The starting design is a 116-residue nanobody (VHH) modelled against PTS sugar transporter subunit IIA from a Planctomycetota bacterium. All structures and binding outcomes described here come from prediction, and none has been measured.

Target sequence: MRLSDLFGRKAFVLDLEATDRKGALRELVEAAKAAYGLTRLPVADVVDAIVAREKIGSTGLGRGVAIPHTKCETVKSVVGAFGRSAQGLDFNAVDGEPVYLLFLILASPAKEEEYMEARRCVAKAVLRPHFVKFARSARTPKEVEELFMEADEAAAPPKSADR

Starting nanobody: EVQLQASGGGLVQAGGSLRLSCAASRSLFSLLIMGWYRQAPGKQRELVASIYLYGSTNYPDSVKGRFAISRDNAENTVYLQMNSLKPEDTAVYYCNTISFEIEHFWGQGTQVTVSS

This is the structural model for those sequences.
Amino acid sequence: MRLSDLFGRKAFVLDLEATDRKGALRELVEAAKAAYGLTRLPVADVVDAIVAREKIGSTGLGRGVAIPHTKCETVKSVVGAFGRSAQGLDFNAVDGEPVYLLFLILASPAKEEEYMEARRCVAKAVLRPHFVKFARSARTPKEVEELFMEADEAAAPPKSADR
Amino acid sequence: EVQLQASGGGLVQAGGSLRLSCAASRSLFSLLIMGWYRQAPGKQRELVASIYLYGSTNYPDSVKGRFAISRDNAENTVYLQMNSLKPEDTAVYYCNTISFEIEHFWGQGTQVTVSS
């Protein structure tokens, strides 16, 4: 799974306006709905599900990143939306610091393995040296897209020997 | 599923030291973040130390310079060295991990009591 396929530039919100977690999640879920043509997506219910999931254990990993995620029956695949907040958001992150980068993942309940792979894909990308710094400082959606493609190229395994 | 076993708690005089251990049921290389949290009676659980897979650490100001988290990859164990202990450090201490699937797993608590 490629980071650049999961987070297409039409689903970027590089200037989140909300100042709280729930508002930021609403902005991102609306962006995903628009970007992927999810006309039946129940935004309020999806936001509530994400918030409920966050209460089980925060997805704010520290170092300015959160990976909010949930399953939704009206989603048929696994889709992502990328958000950035300049002022930072209180996500109850593990280091007690604000979150500036949100990697939203919405998945079909029928796509459990792909859903797990999407979360792993983001987790590995944010561990890369300078990835978070460059994502925060990118000036255009194209620069973010290029960063995600670079992370994919660095993570690409050699062709499977058991093909 | 990750199982975590925390140990090393006890009673100690103010100014003393304790070392907590957290043994994981799988390789630490398969875990994104390991951490220690504490909860005093009537208070919310709070982070006291975290360590990322590649060694970055974080501490709140209340313990910075006194507590040190470390990892032993060969033993699949994470440690919390607690020095210059104060009565306000009295709490149940919990080991936690976050997997690459962004799931939290918690160990059972170990009591630390710091007497004046």
């Amino acid at each position: 799974m490629r980071l650049s396929d999961l987070f297409g530039r039409k689903a970027f919100v590089l200037d989140l306006e909300a100042t709280d977690r729930k508002g930021a999640l609403r902005e991102l879920v609306e962006a995903a709905k628009a970007a992927y043509g999810l006309t039946r997506l129940p935004v309020a219910d999806v936001v509530d599900a994400i918030v409920a999931r966050e209460k089980i254990g925060s997805t704010g990993l520290g170092r300015g990143v959160a990976i909010p995620h949930t399953k939704c029956e009206t989603v048929k695949s696994v889709v992502g939306a990328f958000g950035r907040s300049a002022q930072g958001l209180d996500f109850n992150a593990v280091d007690g610091e604000p979150v500036y980068l949100l990697f939203l993942i919405l998945a079909s309940p029928a796509k459990e393995e792909e859903y797990m792979e999407a979360r792993r894909c983001v987790a590995k990308a944010v561990l890369r040296p300078h990835f978070v710094k460059f994502a925060r400082s990118a000036r255009t959606p194209k620069e973010v897209e290029e960063l995600f493609m670079e992370a994919d190229e660095a993570a690409a395994p050699p062709k499977s020997a058991d093909r | 599923e990750v199982q975590l076993q925390a140990s090393g708690g006890g009673l100690v005089q103010a100014g003393g030291s304790l070392r907590l251990s957290c043994a994981a049921s799988r390789s630490l290389f398969s875990l994104l973040i390991m951490g220690w949290y504490r909860q005093a009676p009537g208070k919310q659980r709070e982070l006291v130390a975290s360590i990322y897979l590649y060694g970055s650490t974080n501490y709140p100001d209340s313990v910075k310079g006194r507590f040190a988290i470390s990892r032993d990859n060969a033993e699949n164990t994470v440690y919390l060295q607690m020095n210059s202990l104060k009565p306000e450090d009295t709490a149940v201490y919990y080991c936690n991990t976050i997997s690459f699937e962004i799931e939290h797993f918690w160990g059972q608590g170990t009591q630390v009591t710091v007497s004046s």

Residues are numbered sequentially along each chain, not by an antibody scheme. In the binder's CDR3, Phe100, Glu101 and Ile102 form hydrogen bonds through their backbones to target Arg120, Arg119 and Arg53, respectively, while His104 lies against target Gly57 and Ser58. Leu32 and Ile33 of CDR1 meet target Leu61, and CDR2 reaches target Leu61, Arg63, Asp95 and Leu127. Every mutation is made in the binder, on the best design so far, called the parent.

## Mutant 1

Leu53→Tyr and Tyr54→Thr alter neighbouring CDR2 residues. Leu53 has no stable contact, whereas Tyr54 rests on target Leu127. Predicted affinity is higher, and both mutations are carried forward. Tyr53 takes over the contact with target Leu127, Thr54 has no steady partner, and binder Asn58 leaves target Asp95. Position 53 may present the ring better, although the two effects are not separated.

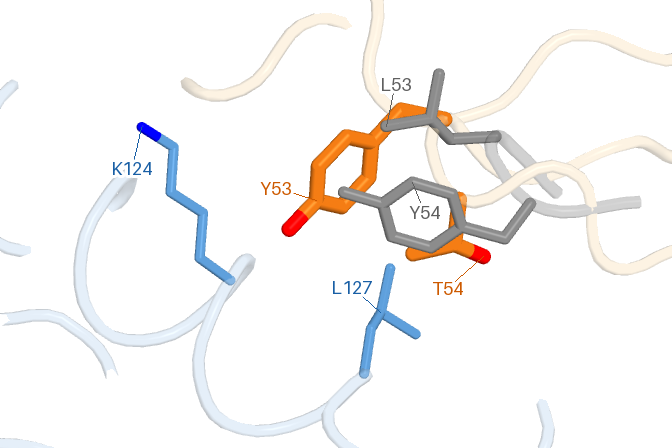
Leu53→Tyr and Tyr54→Thr with target Lys124 and Leu127; old side chains are gray, new ones orange and target residues blue. The close-ups each come from a single predicted structure, whose polar contacts are dashed; the text goes by what most predictions agree on, which may be fewer bonds.

## Mutant 2

Tyr52→Ala is paired with His104→Asn. Tyr52 hydrogen-bonds to the backbone of target Leu61 and lies against Arg63 and Leu127; His104 touches target Gly57 and bonds to the Ser58 backbone. Predicted binding is far weaker. No reliable pose emerges, which suggests that at least one of the rings helps seat the binder.

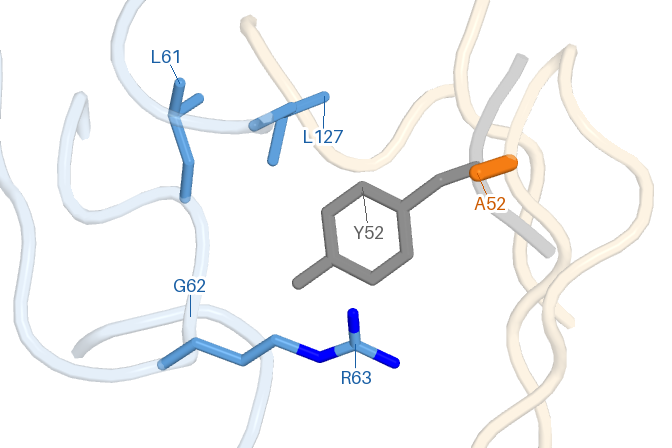
Tyr52→Ala, laid onto the parent's pose, with target Leu61, Gly62, Arg63 and Leu127.

## Mutant 3

Leu32→Ile reshapes a side chain touching target Leu61, Ala123 and Leu127, and Ser56→Tyr replaces a hydrogen-bond partner of target Arg63. Predicted affinity is about the same, so the parent stays. Ile32 keeps target Ala123 and Leu127, while Tyr56 leans on target Arg63 in place of binder Tyr52. These look like roughly even exchanges.

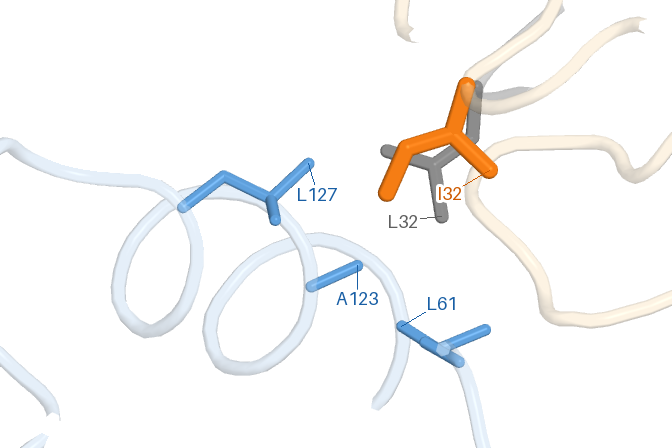
Leu32→Ile beside target Leu61, Ala123 and Leu127.

## Mutant 4

The mutations are Asn58→Glu and Glu101→Tyr. Asn58 hydrogen-bonds to target Arg63; Glu101 lies along target Met116 and Arg120, forming a salt bridge with the latter. Predicted binding is stronger, and this mutant becomes the parent.

Glu58 forms a salt bridge with target Arg63, despite the like charge of nearby target Asp95. Tyr101 gives up a salt bridge but keeps the packing and the backbone bond to target Arg119, and binder Ile98 now meets target Leu61. The gain could come from the new ion pair, from a ring that better covers the methionine and arginine side chains, or from both.

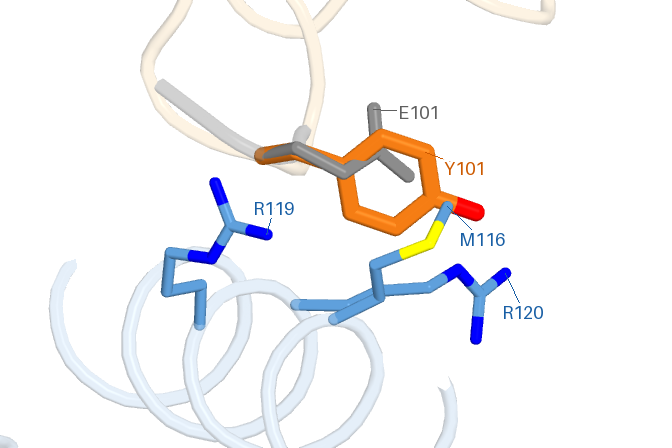
Glu101→Tyr with target Met116, Arg119 and Arg120.

## Mutant 5

Leu32→Glu and Ile33→Leu change CDR1, where Leu32 touches target Ala123 and Leu127, and Ile33 touches target Leu61. The result is much lower predicted affinity. Glu32 lies against all three nonpolar residues, Leu33 only grazes target Leu61 and Val94, and binder Phe100 loses its backbone bond to target Arg120. The cost of taking a carboxylate out of water is a likely cause.

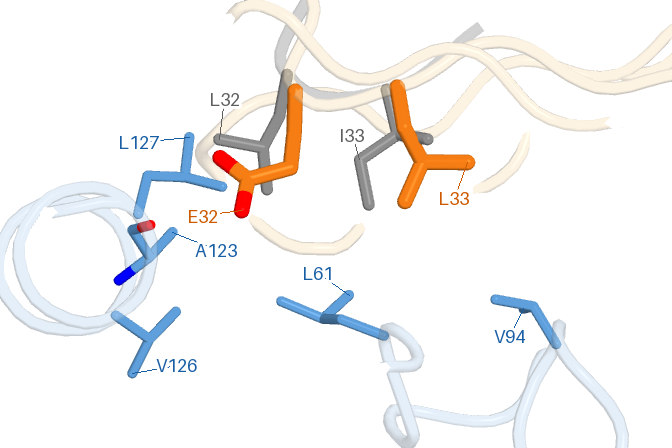
Leu32→Glu and Ile33→Leu among target Leu61, Val94, Ala123, Val126 and Leu127.

## Mutant 6

Tyr52→Trp enlarges the ring on target Arg63 and Leu127, and Ile102→Trp enlarges the residue nestled among target Thr59, Leu61, Ile67 and His69. Binding is predicted to be far weaker. The complex cannot be modelled with confidence; tryptophan may be too bulky at either site.

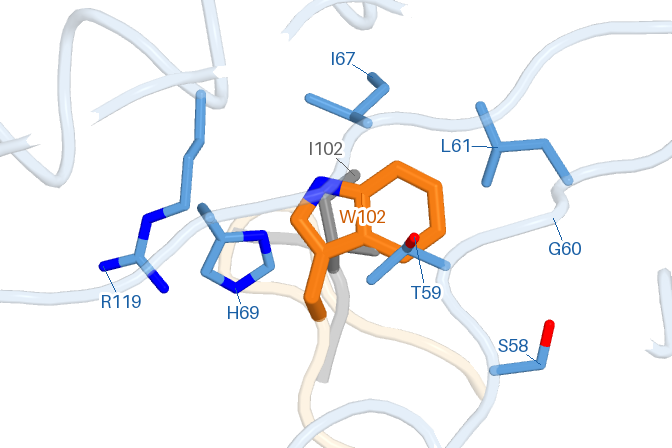
Ile102→Trp with target Ser58 to Leu61, Ile67, His69 and Arg119.

## Mutant 7

Tyr52→Asn and Tyr53→Arg replace two rings that share target Leu127 and also touch target Arg63 and Lys124, respectively. Predicted affinity is far lower. Asn52 just brushes the leucine, Arg53 finds no lasting contact, and packing shifts at binder positions 32, 58 and 100. Lost aromatic cover probably contributes, as may a positive charge near the target's lysine.

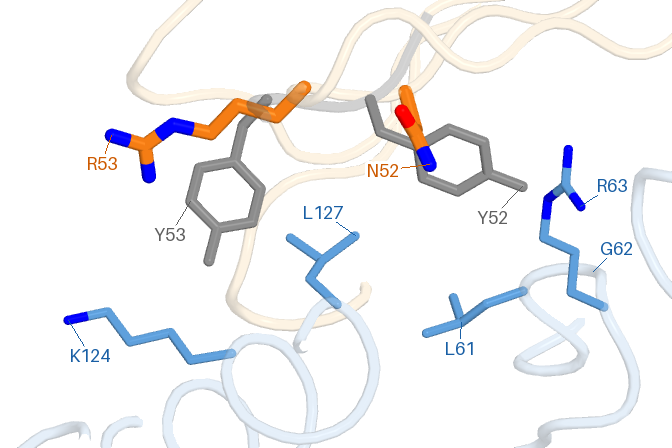
Tyr52→Asn and Tyr53→Arg with target Leu61, Gly62, Arg63, Lys124 and Leu127.

## Mutant 8

Leu32→Arg accompanies Phe100→Asn. Leu32 sits on target Ala123 and Leu127, and Phe100 lies across target Arg120 and Lys124. Much weaker binding is predicted, with no dependable placement of the nanobody. Both mutations put polar groups where hydrophobic ones met the target helix, so either could be responsible.

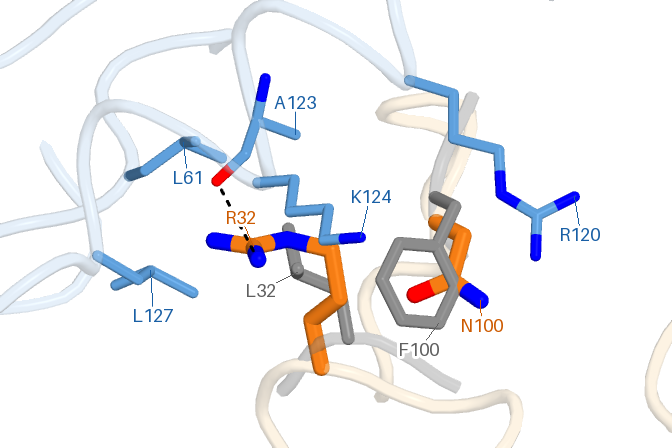
Phe100→Asn and Leu32→Arg with target Leu61, Arg120, Ala123, Lys124 and Leu127.

## Mutant 9

Ile33→Phe and Ser56→Trp put aromatics in place of a contact with target Leu61 and a hydrogen bond to target Arg63. Predicted binding is essentially unchanged, and neither is kept. Phe33 touches target Val94 instead, and Trp56 rests against the arginine. Both sites appear to have room for a ring.

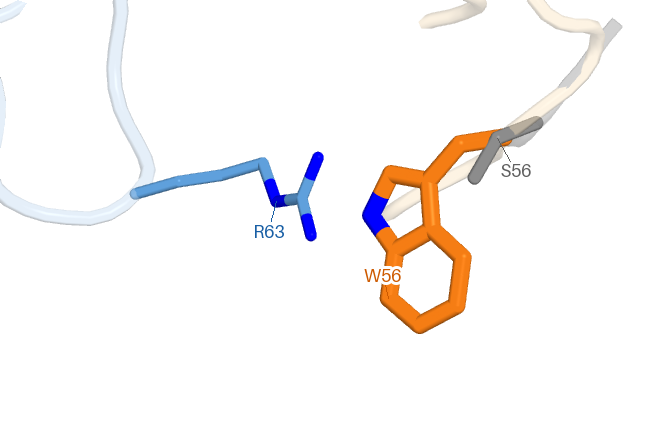
Ser56→Trp next to target Arg63.

## Mutant 10

Ile33→Leu alters the residue on target Leu61, and Tyr52→Phe removes the hydroxyl from the ring on target Arg63 and Leu127. Predicted affinity is similar, leaving the parent in place. Phe52 keeps both contacts, so the hydroxyl seems dispensable. Leu33 hardly reaches its partner yet is tolerated, which points to Glu32 as the main liability in mutant 5.

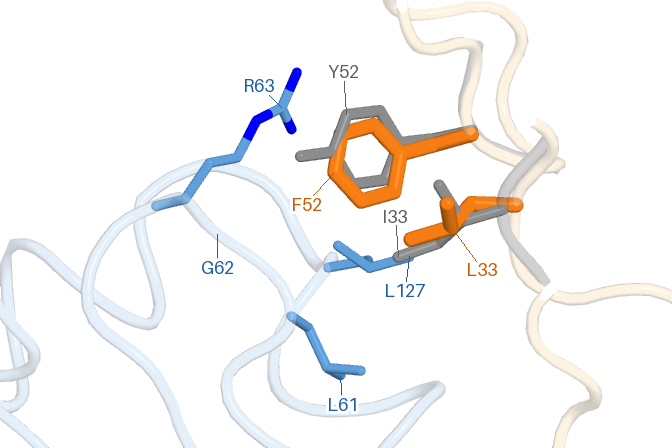
Tyr52→Phe and Ile33→Leu with target Leu61, Gly62, Arg63 and Leu127.

## Mutant 11

Leu32→Tyr, Ile33→Leu, Phe100→Leu and Ile102→Leu come together. In the parent, the CDR1 pair covers target Leu61, Ala123 and Leu127, Phe100 covers target Arg120 and Lys124, and Ile102 meets target Thr59, Leu61, Ile67 and His69. Predicted binding is much weaker.

Tyr32 adds target Leu61, Leu33 and Leu100 make only glancing contacts, and Leu102 trades target Thr59 for Arg119. Since all four remain largely hydrophobic, shape probably matters, but no single mutation can be blamed.

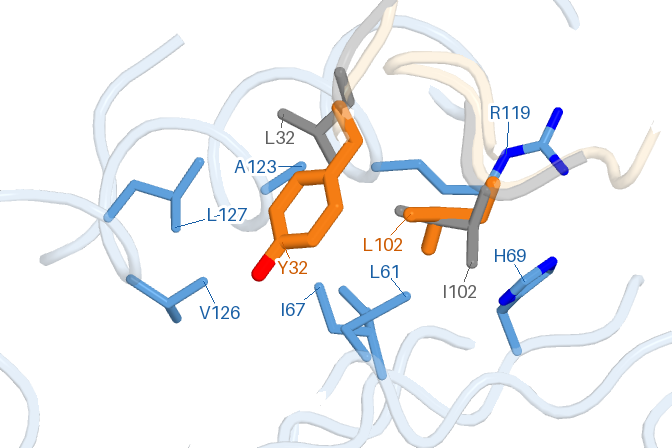
Ile102→Leu and Leu32→Tyr with target Leu61, Ile67, His69, Arg119, Ala123, Val126 and Leu127.

## Mutant 12

Ser56→Thr adds a methyl group to the residue bonded to target Arg63, and Ile98→Leu moves a branch in one touching target Leu61. Affinity is predicted to be far lower. Thr56 scarcely meets the arginine, and target Leu61 stays against binder Leu98 but parts from binder Ile102. Position 56 has accepted larger residues, which casts suspicion on Leu98, but the contacts do not explain so large a loss.

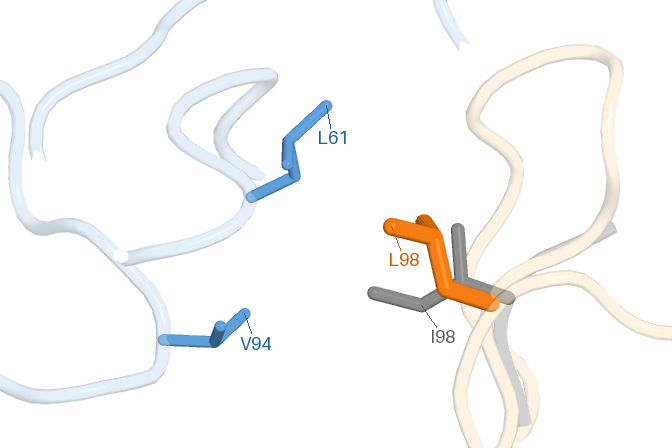
Ile98→Leu near target Leu61 and Val94.

## Mutant 13

Tyr52→Gln replaces the ring on target Arg63 and Leu127, while Glu58→Gln neutralises that arginine's salt-bridge partner. This pair gives weaker predicted binding. Gln52 retains only target Leu127, and Gln58 hydrogen-bonds to target Asp95. Both have let go of the arginine, and the new bond apparently does not compensate.

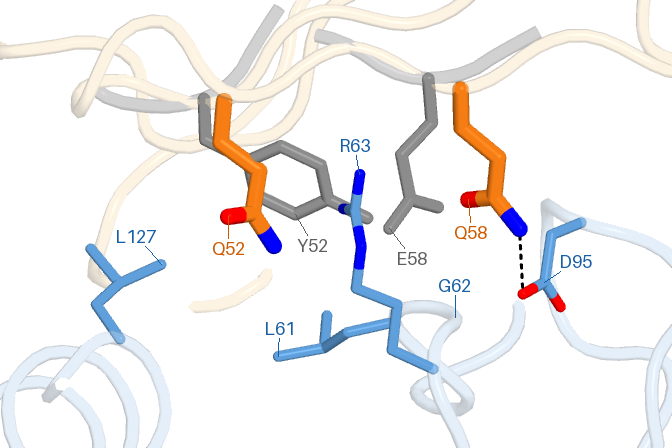
Glu58→Gln and Tyr52→Gln with target Leu61, Gly62, Arg63, Asp95 and Leu127.

## Mutant 14

Ser56→Glu changes the hydrogen-bond partner of target Arg63, and Phe100→Leu changes the ring over target Arg120 and Lys124. Predicted affinity holds about level, and the parent is retained. Glu56 forms a salt bridge with target Arg63, and binder Tyr53 gains a bond to the backbone of target Lys124. Leu100 keeps the packing but loses the backbone bond to target Arg120. Gains and losses may cancel.

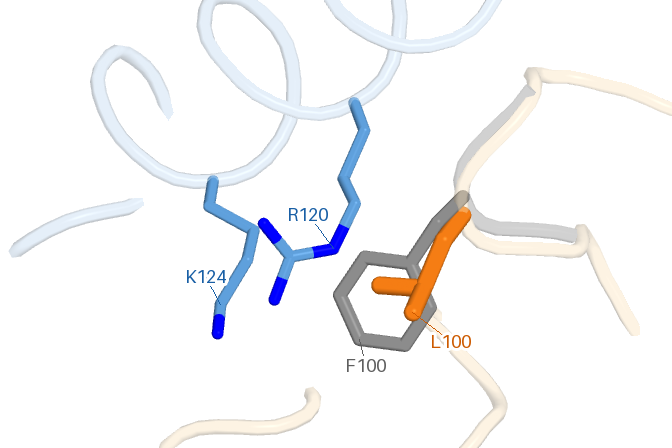
Phe100→Leu with target Arg120 and Lys124.

## Mutant 15

Phe100→Leu, at target Arg120 and Lys124, is now joined by Ile102→Tyr, in the pocket of target Thr59, Leu61, Ile67 and His69. Predicted binding is far weaker, and the pose is uncertain. Because Leu100 is tolerated in mutant 14, albeit alongside Glu56, an oversized Tyr102 is the likelier cause.

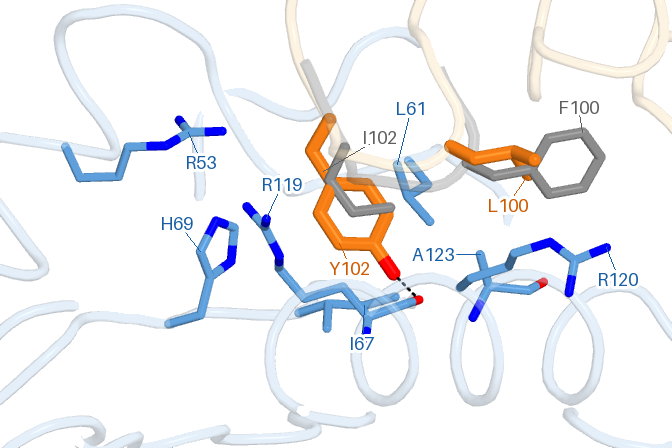
Ile102→Tyr and Phe100→Leu with target Arg53, Leu61, Ile67, His69, Arg119, Arg120 and Ala123.

## Mutant 16

This mutant carries Tyr52→Trp, Ser56→Asp, Phe100→Glu and Tyr101→Lys. The first two parent residues contact target Arg63, and the other two cover target Met116, Arg120 and Lys124. Its predicted affinity is much lower.

Trp52 adds target Leu61, while Asp56 only skims target Arg63. Glu100 forms a salt bridge with target Arg120 but leaves Lys124, and Lys101 abandons target Met116 and Arg120 to lie on Arg119. One reading is that an ion pair cannot replace broad packing on this helix, although the CDR2 changes may also contribute.

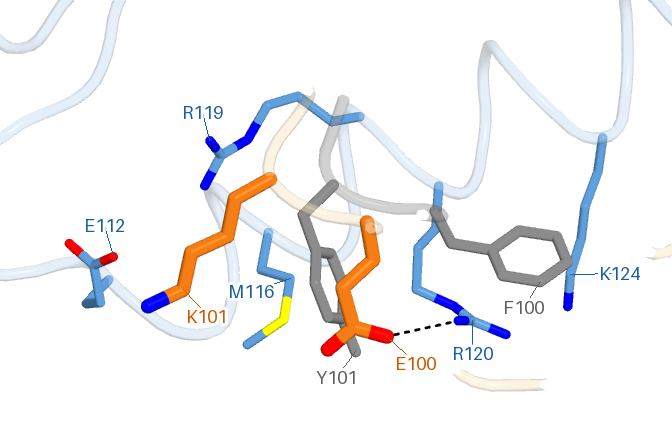
Tyr101→Lys and Phe100→Glu with target Glu112, Met116, Arg119, Arg120 and Lys124.

## Mutant 17

Leu31→Phe, Ser56→Glu, Ser99→Asn and Phe100→Tyr are combined. Leu31 and Ser99 lack stable contacts, Ser56 bonds to target Arg63, and Phe100 lies on target Arg120 and Lys124. Predicted affinity is higher, and all four pass into the new parent.

Glu56 forms a salt bridge with target Arg63, and Tyr100 keeps both the packing and the backbone bond to target Arg120. Binder Tyr53 bonds to the backbone of target Lys124 and yields target Leu127 to binder Ile33, while binder Ile102 loses target Leu61. Comparison with mutant 14 suggests that the salt bridge pays off when position 100 stays aromatic. Phe31 and Asn99 make no steady contact, but could act indirectly.

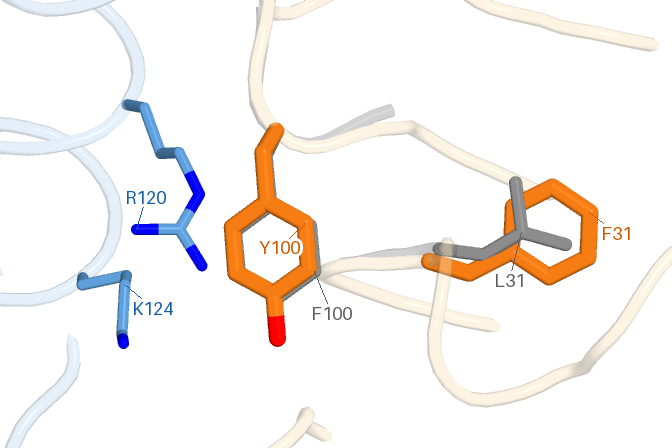
Phe100→Tyr and Leu31→Phe with target Arg120 and Lys124.

## Mutant 18

Leu32→Gly removes the side chain on target Ala123 and Leu127, and Tyr100→Ser removes the ring on target Arg120 and Lys124. Predicted binding is far weaker. Gly32 has no stable contact, Ser100 offers only a hydrogen bond to target Arg120, and binder Tyr53 shifts from target Lys124 to Leu127. Lost packing along the helix is the probable reason.

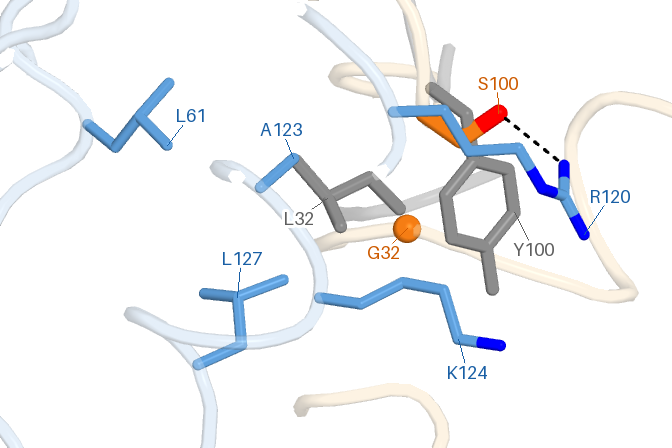
Tyr100→Ser and Leu32→Gly with target Leu61, Arg120, Ala123, Lys124 and Leu127.

## Final design and target preferences

The best design is mutant 17, with a confidently modelled interface and far stronger predicted binding than the start. It carries Leu31→Phe, Leu53→Tyr, Tyr54→Thr, Ser56→Glu, Asn58→Glu, Ser99→Asn, Phe100→Tyr and Glu101→Tyr.

Final nanobody: EVQLQASGGGLVQAGGSLRLSCAASRSLFSFLIMGWYRQAPGKQRELVASIYYTGETEYPDSVKGRFAISRDNAENTVYLQMNSLKPEDTAVYYCNTINYYIEHFWGQGTQVTVSS

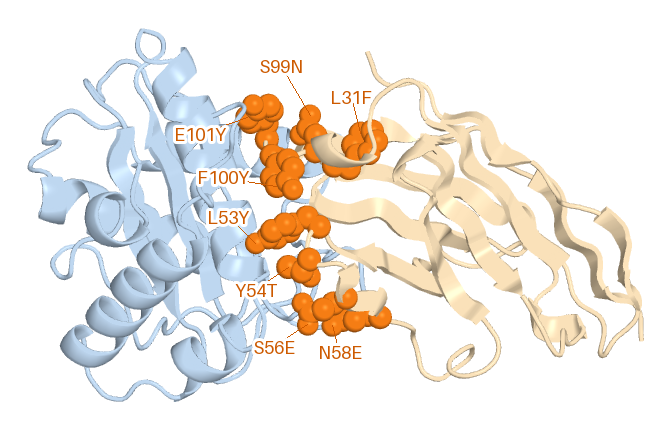
The final complex, with the target pale blue, the binder pale orange and side chains that differ from the start as orange spheres.

Because every mutant combines mutations, preferences at single positions are inferences. In the binder's CDR3, the predictions favor aromatics at 100 and 101 over target Met116, Arg120 and Lys124, and isoleucine at 102 against target Thr59, Ile67 and His69, with the backbone hydrogen bonds of all three intact. Binder Ile98 and His104 are best retained. Around target Ala123, Lys124 and Leu127, they favor leucine or isoleucine at 32 and tyrosine at 53. Target Arg63 is best met by tyrosine or phenylalanine at 52 and glutamates at 56 and 58, although 56, like 33, tolerates some variety.

The predictions argue against charge, glycine or tyrosine at 32, against tryptophan or a nonaromatic residue at 52, and against small polar or acidic residues at 100. They also disfavor large rings at 102, and even leucine at 98 or 102 appears only in designs with much weaker predicted binding.